Fitting a nanobody to a DUF306 protein

The site on this DUF306 domain-containing protein from Rhodobacterales poses a problem of mixed chemistry. Its strands display an arginine, an aspartate and several small polar side chains, while the adjoining loops expose a methionine and a leucine. Covering greasy groups is usually favorable, but polar groups lose their water when buried and need new partners. A binder has to deal with both on one surface.

The target sequence is: MCLSPLCLALSATLGACAGDETLSGHGAREGTWRLSELDGAAFEARATLGFPAPGRISGDGPCNAFNGTQGAPYPWFQAEMLLSTRRACPDLQAENAYFRALTEMTLAEVQDDILILSNTDGREMVFQREAADQP

The starting nanobody is: EVQLVESGGGLVQAGGSLRLSCAASGFTVSDALMDWYRQAPGKQRVVVASIGDEGQTAYSNSVKGRFTISRDNAKNTVYLQMNSLKPEDTAVYYCAALKDFYGAKGIYYWGQGTQVTVSS

Predicted starting complex, target first:
């Protein structure tokens, strides 16, 4: 049961009123996030992440579109059940690195237009919100 | 108008089996990511099984090996075969769809849910 006025103000997704404790309810829902750095190095291929529904993630790897789950409450992160299309392209190694890194991250921090995923083994992914939220 | 209608829920003893159906209208199930979610009392709604537009499947660790998602494109229907059921599987099960493919801007649609109760 959604009783919060703030929950009702989130008009873009069905079911968003159910007390979203995940990253999507804590500032990550709007827009598309583009990976800029993996483990401190620039990530050259295009890789994106979005939060289309509570507990869900989706986006584009360098070669393939993908979807998965993220049900951990903020500030925790846990990407699971990744599915992707099956296209080959020159950037497949970068894509495998992107998908593997997503499944290894356990912490999230979102602040304005920066999203950082990390884990206790020193792995880190830095995303920037794309201008696709177009004024 | 997109609609998803679940059916097949009910009461079953532990160790038993149940098959859920999700009839879709307003879009073609083979063009979407189709999910089964479940929501146990007092818990958040979580995905347990997914089937992609190319037939690729994924399962949560809690149901892997026991549940099978499938679809019948001629009937525009998705199924969840649930075997070796446990009391912990008791939940309302929802069919959901991410229409218009994957991607960061996908729109999700939800069914109304069907109750599954597993008695010990």
């Amino acid at each position: 049961m959604c009783l919060s006025p703030l929950c009702l103000a989130l008009s873009a997704t069905l079911g968003a009123c159910a007390g979203d404790e995940t990253l999507s309810g804590h500032g990550a829902r709007e827009g598309t996030w583009r990976l800029s750095e993996l483990d401190g190095a620039a990530f050259e291929a295009r890789a994106t992440l979005g939060f289309p529904a509570p507990g869900r993630i989706s986006g584009d790897g360098p070669c393939n579109a993908f979807n998965g789950t993220q049900g951990a409450p903020y500030p925790w992160f846990q990407a699971e059940m990744l599915l992707s299309t099956r296209r080959a392209c020159p950037d497949l190694q970068a894509e495998n690195a992107y998908f593997r890194a997503l499944t290894e991250m356990t912490l999230a921090e979102v602040q304005d237009d920066i999203l950082i995923l990390s884990n206790t083994d020193g792995r880190e992914m830095v995303f920037q919100r794309e201008a696709a939220d177009q004024p | 108008e997109v609609q998803l209608v679940e059916s097949g829920g009910g009461l079953v003893q532990a160790g038993g089996s149940l098959r859920l159906s999700c009839a879709a209208s307003g879009f073609t199930v083979s063009d979407a990511l189709m999910d089964w979610y479940r929501q146990a009392p007092g818990k958040q709604r979580v995905v347990v099984a997914s089937i992609g537009d190319e037939g690729q499947t994924a399962y949560s660790n809690s149901v892997k090996g026991r549940f099978t998602i499938s679809r019948d494109n001629a009937k525009n229907t998705v199924y969840l075969q649930m075997n070796s059921l446990k009391p912990e599987d008791t939940a309302v099960y929802y069919c959901a769809a991410l229409k218009d493919f994957y991607g960061a801007k996908g729109i999700y649609y939800w069914g109304q849910g069907t109750q599954v109760t597993v008695s010990s």

None of these binders has been made or tested, so all structures and binding effects are predictions. Each round applies changes chosen by a script to the best design so far, called the template. Numbering runs sequentially along each chain and follows no antibody scheme. Residues belong to the binder unless marked as the target's, and CDR1, CDR2 and CDR3 are its three variable loops.

Round 1 tries D35Y, which is predicted to be strongly deleterious. In the template, this CDR1 aspartate forms a salt bridge with target R56. Tyrosine removes the negative charge and puts a bulky ring in its place, and the variant cannot be placed reliably on the target. Either the lost charge or the added size could be responsible.

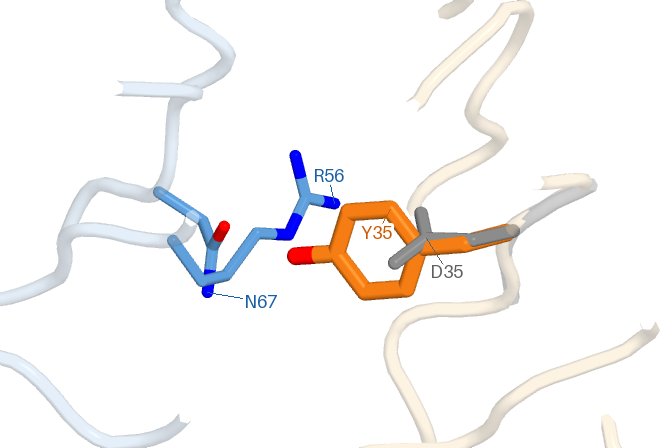
D35Y is laid onto the earlier design's pose, with the old side chain in gray, the new one in orange and target R56 and N67 in blue. Here and below, any dashes link polar atoms that lie close in one sampled model; a bond that most other predictions lack is treated as absent in the text.

Round 2 makes L33E, also in CDR1, and the result is a large predicted loss. The leucine rests against target N67, whereas the glutamate variant has no convincing binding position. A charge is probably costly where a nonpolar side chain lies against the target.

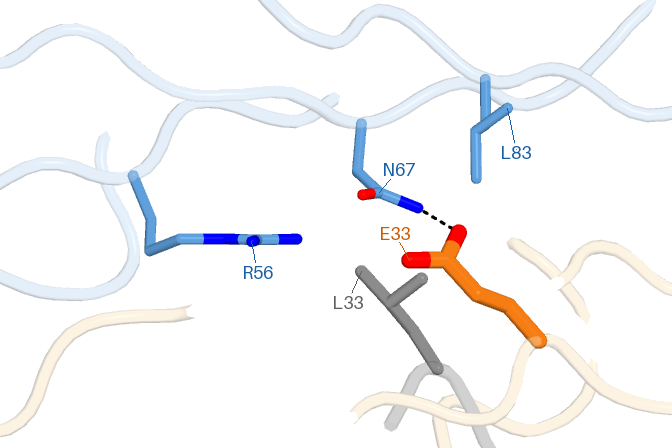
L33E is shown with target R56, N67 and L83.

In round 3, L33Y+G103V is predicted to be highly deleterious. Besides replacing the leucine that meets target N67, it alters a CDR3 glycine whose backbone hydrogen-bonds to target S58. The modelled complex is too uncertain to give new contacts, and this round alone cannot divide the blame.

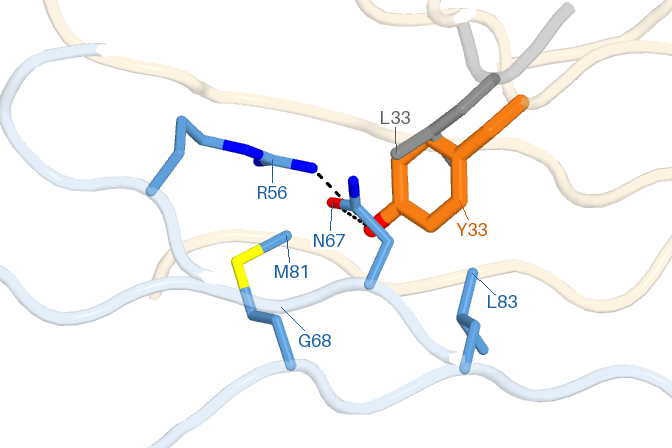
The L33Y change is shown with target R56, N67, G68, M81 and L83.

Round 4 brings Y102S and a predicted gain. The CDR3 tyrosine lies against target A65 and T85, while the serine only grazes target D60 and A65. New contacts appear elsewhere: E54 in CDR2 meets target T85 and hydrogen-bonds to the backbone of target R86, and F101 in CDR3 reaches target L83. Removing a large ring may let these other residues settle closer. Y102S joins the template.

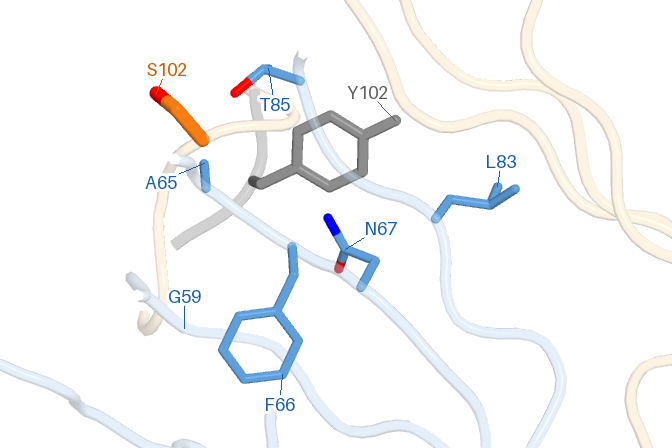
Y102S is shown with target G59, A65, F66, N67, L83 and T85.

I107P, in round 5, is predicted to be beneficial and is carried forward. Neither residue keeps a steady hold on the target, so contacts do not explain the result. Proline restricts the backbone and might favor a useful shape of CDR3.

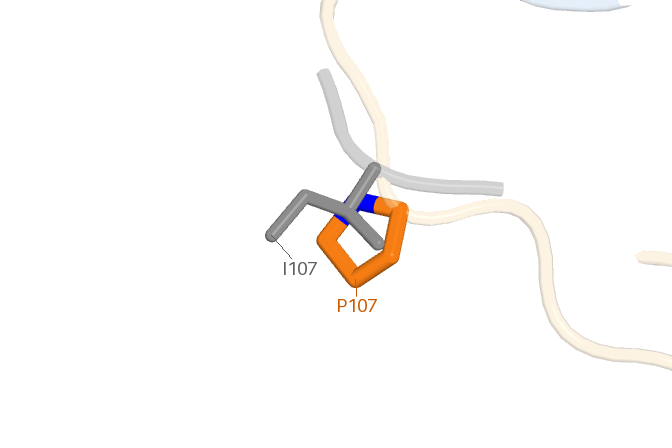
I107P is shown with no target residue near enough to draw.

Round 6 tests I51T, which is predicted to be neutral. Isoleucine and threonine both just brush target L83 from this CDR2 position, so the difference in polarity seems to matter little. The template keeps I51.

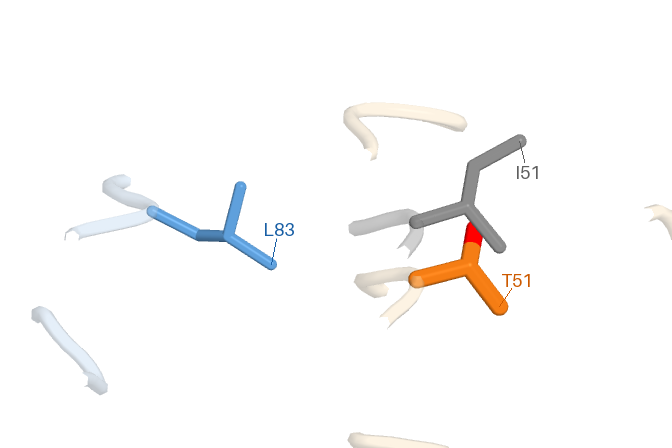
I51T is shown beside target L83.

Round 7 takes L33Y alone and gives a large predicted loss. The leucine's fit against target N67 gives way to an unreliable complex. Tyrosine is therefore damaging without G103V, at least on this template, perhaps because its ring needs more room than the position offers.

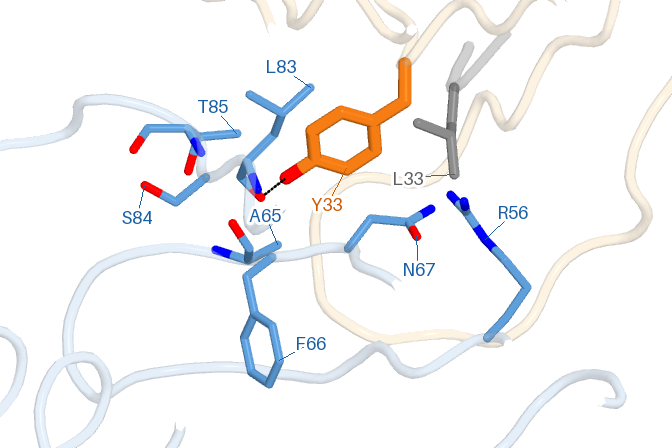
L33Y is shown with target R56, A65, F66, N67, L83, S84 and T85.

For round 8, the CDR3 pair K105Y+Y108T is predicted to be deleterious. Position 105 merely trades a glancing contact with target T32 for one with target P52. Y108 lies against target A53 and R56 and hydrogen-bonds to that arginine, and threonine keeps none of this. F101 picks up target F66, but E54 loses its packing against target T85 and its bond to target R86, and the backbone of A104 loses a bond to target S58. The missing ring at 108 is a plausible cause, although neither change is tested separately.

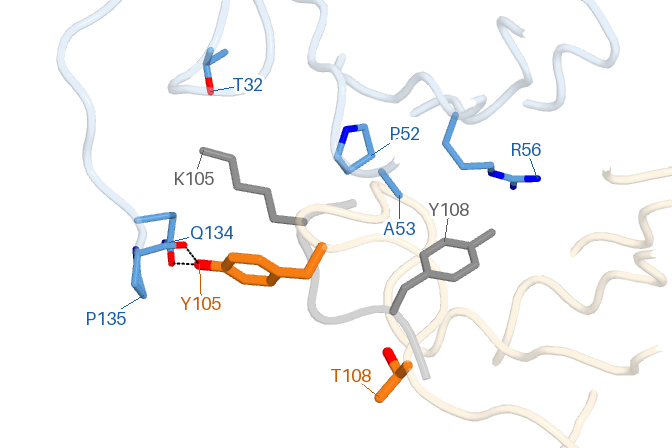
K105Y+Y108T is shown with target T32, P52, A53, R56, Q134 and P135.

Round 9 combines L33I+E54D, and the predicted loss is large. In the template, L33 meets target N67, while E54 lies along target T85 and R86 and bonds to the latter's backbone. The variant has no dependable placement. Both changes conserve chemistry, but isoleucine branches closer to the backbone and aspartate is one carbon shorter, which suggests that shape or reach matters at one or both positions.

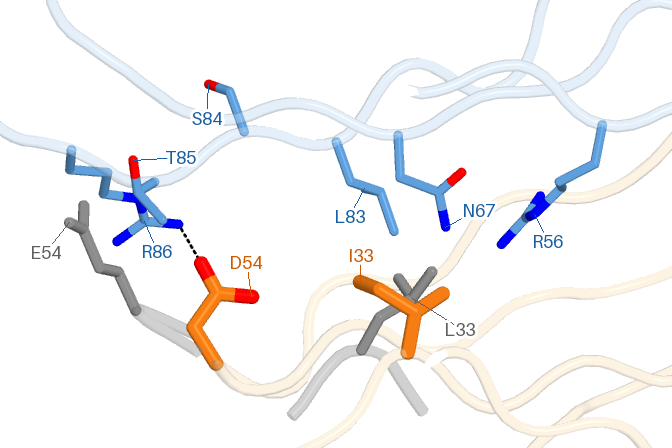
L33I+E54D is shown with target R56, N67, L83, S84, T85 and R86.

In round 10, Y108Q comes out as a predicted loss. Glutamine does not maintain the tyrosine's contacts with target A53 and R56. Elsewhere, Y37 gains a hydrogen bond to target R56, and F101 and S102 meet target F66 and G59, respectively. These apparently fall short of compensating, as E54 also slips off target T85 and A104 loses its backbone bond to target S58.

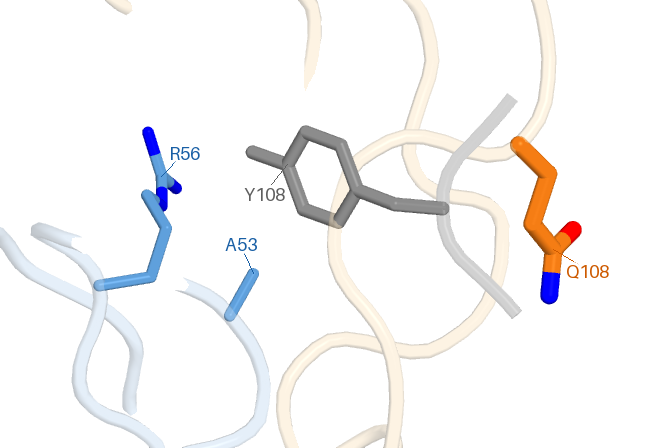
Y108Q is shown with target A53 and R56.

Round 11 puts S50I into CDR2 and is predicted to be strongly deleterious. The serine only skims target R56, M81 and L83. Isoleucine presses against the latter two, and F101 gains contact with target F66, so the contacts alone would suggest an improvement. One possibility is that a larger, nonpolar group is unwelcome so near the target's arginine. The template keeps S50.

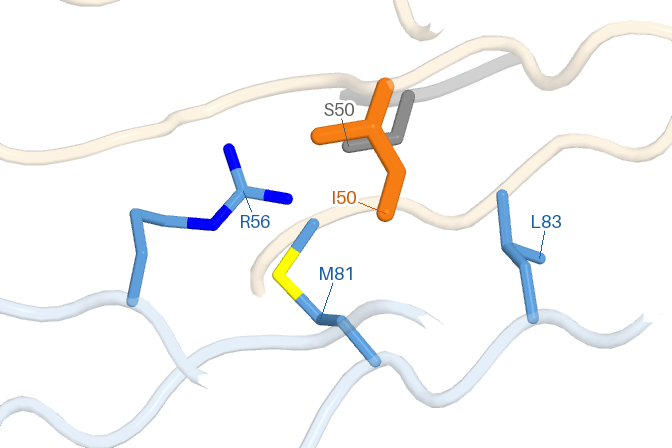
S50I is shown with target R56, M81 and L83.

With D53Y, round 12 produces a large predicted loss. The CDR2 aspartate hardly reaches target T85, and tyrosine makes fuller contact with it. However, Q56 and F101 both come away from target L83, and F101 loses its backbone hydrogen bond to target N67. The ring seems to win a local contact by displacing more valuable ones.

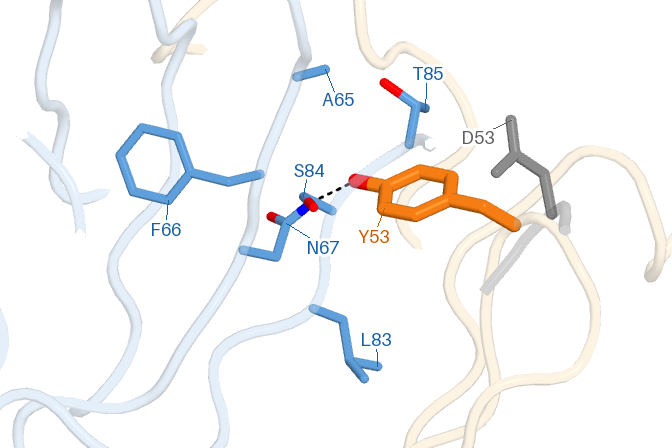
D53Y is shown with target A65, F66, N67, L83, S84 and T85.

Round 13 repeats D35Y on the current template, where it is again predicted to be highly deleterious. The aspartate that pairs with target R56 is gone, and no trustworthy complex emerges. The two changes adopted since round 1 do not make this one tolerable.

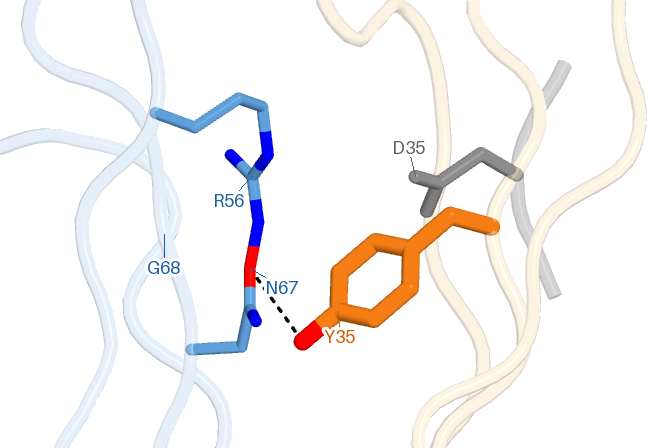
D35Y is shown with target R56, N67 and G68.

Round 14 adds a single hydroxyl through F101Y, at a large predicted loss. F101 nestles among target N67, L83, S84 and T85, with its backbone bonded to the asparagine. With tyrosine, the binding position becomes uncertain. A ring with so many neighbors may have neither room for a hydroxyl nor a partner for it.

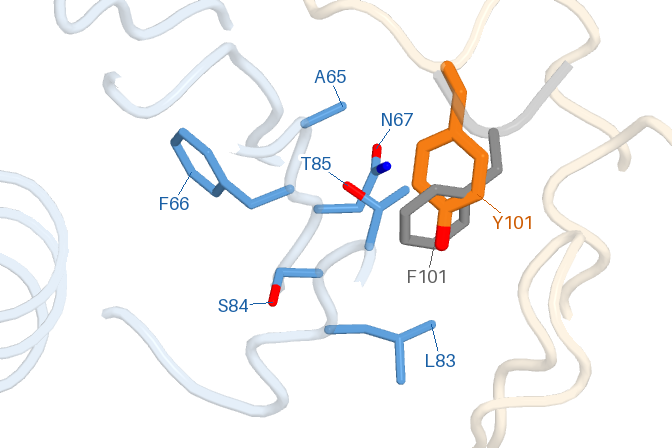
F101Y is shown with target A65, F66, N67, L83, S84 and T85.

In round 15, G103T+A104H is predicted to be beneficial. Position 103 makes no lasting contact in either this template or the variant. At 104, alanine offers only a backbone hydrogen bond to target S58. Histidine keeps it, lies across target S58, G59 and D60, and adds hydrogen bonds to the serine, the aspartate and the glycine's backbone. A ring that can donate and accept hydrogen bonds suits this polar stretch, though its contribution cannot be separated from the threonine's. Both changes enter the template.

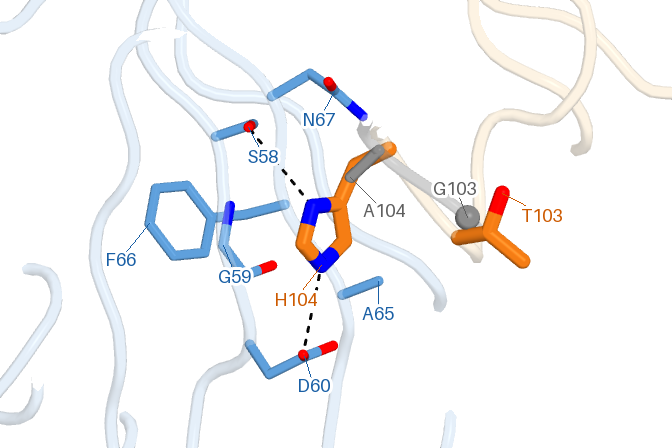
G103T+A104H is shown with target S58, G59, D60, A65, F66 and N67.

Round 16 returns to Y108Q, which is predicted to be deleterious on this template too. Position 108 again lets go of target A53 and R56. V47 gains contact with target R56 and N61 bonds to target E80, but E54 leaves target T85 and H104 loses a hydrogen bond to target S58. The template is unchanged.

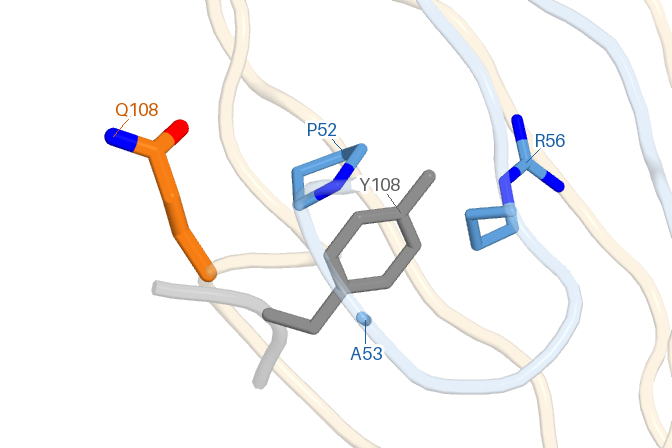
Y108Q is shown with target P52, A53 and R56.

Round 17 tries K99P+Y108Q and yields a predicted gain, so both changes are kept. Glutamine still gives up the tyrosine's contacts, E54 loses a salt bridge with target R86, and H104 loses a hydrogen bond to target S58. Neither lysine nor proline at 99 engages the target steadily, leaving the gain unexplained by contacts. Because round 16 tests Y108Q alone on the same template, the difference can be assigned to K99P, which may stiffen CDR3 in a helpful shape. Its effect alongside the original Y108 is unknown.

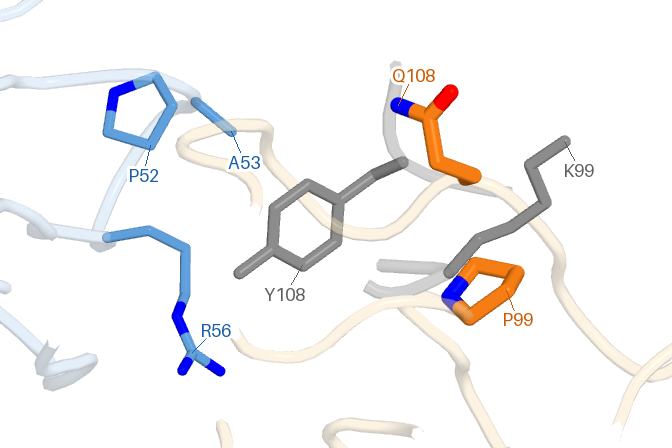
K99P+Y108Q is shown with target P52, A53 and R56.

The best design overall is the one from round 17. It carries K99P+Y102S+G103T+A104H+I107P+Y108Q, all in CDR3, and represents a large predicted gain over the start, with a confidently modelled interface.

Its sequence is: EVQLVESGGGLVQAGGSLRLSCAASGFTVSDALMDWYRQAPGKQRVVVASIGDEGQTAYSNSVKGRFTISRDNAKNTVYLQMNSLKPEDTAVYYCAALPDFSTHKGPQYWGQGTQVTVSS

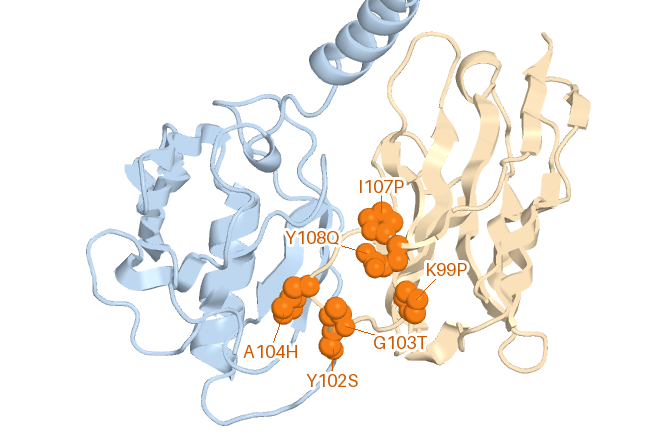
The whole final complex is shown with the target in pale blue, the binder in pale orange and the side chains that differ from the start as orange spheres.

Against this target, the predictions favor a binder with an aspartate at 35 to pair with target R56, a leucine at 33 against target N67, and a phenylalanine at 101 among target N67, L83, S84 and T85. In the best model, V47, A58 and Q56 cover the greasy patch formed by target M81 and L83, while Q56 and E54 reach the backbone of target S84 and R86, respectively. In CDR3, the predictions favor a small serine at 102, a histidine at 104 facing target D60 (tested only with threonine at 103), and prolines at 99 and 107, which presumably act through loop shape. Tyrosine is preferred to glutamine at 108 when that is the only change, though the design with P99 does well without it.

The predictions argue against tyrosine at 33, 35, 53 or 101, glutamate at 33, isoleucine at 50, and even the conservative pair L33I+E54D. They favor preserving the close fit of CDR1, CDR2 and F101 while adjusting the shape and polar contacts of the rest of CDR3.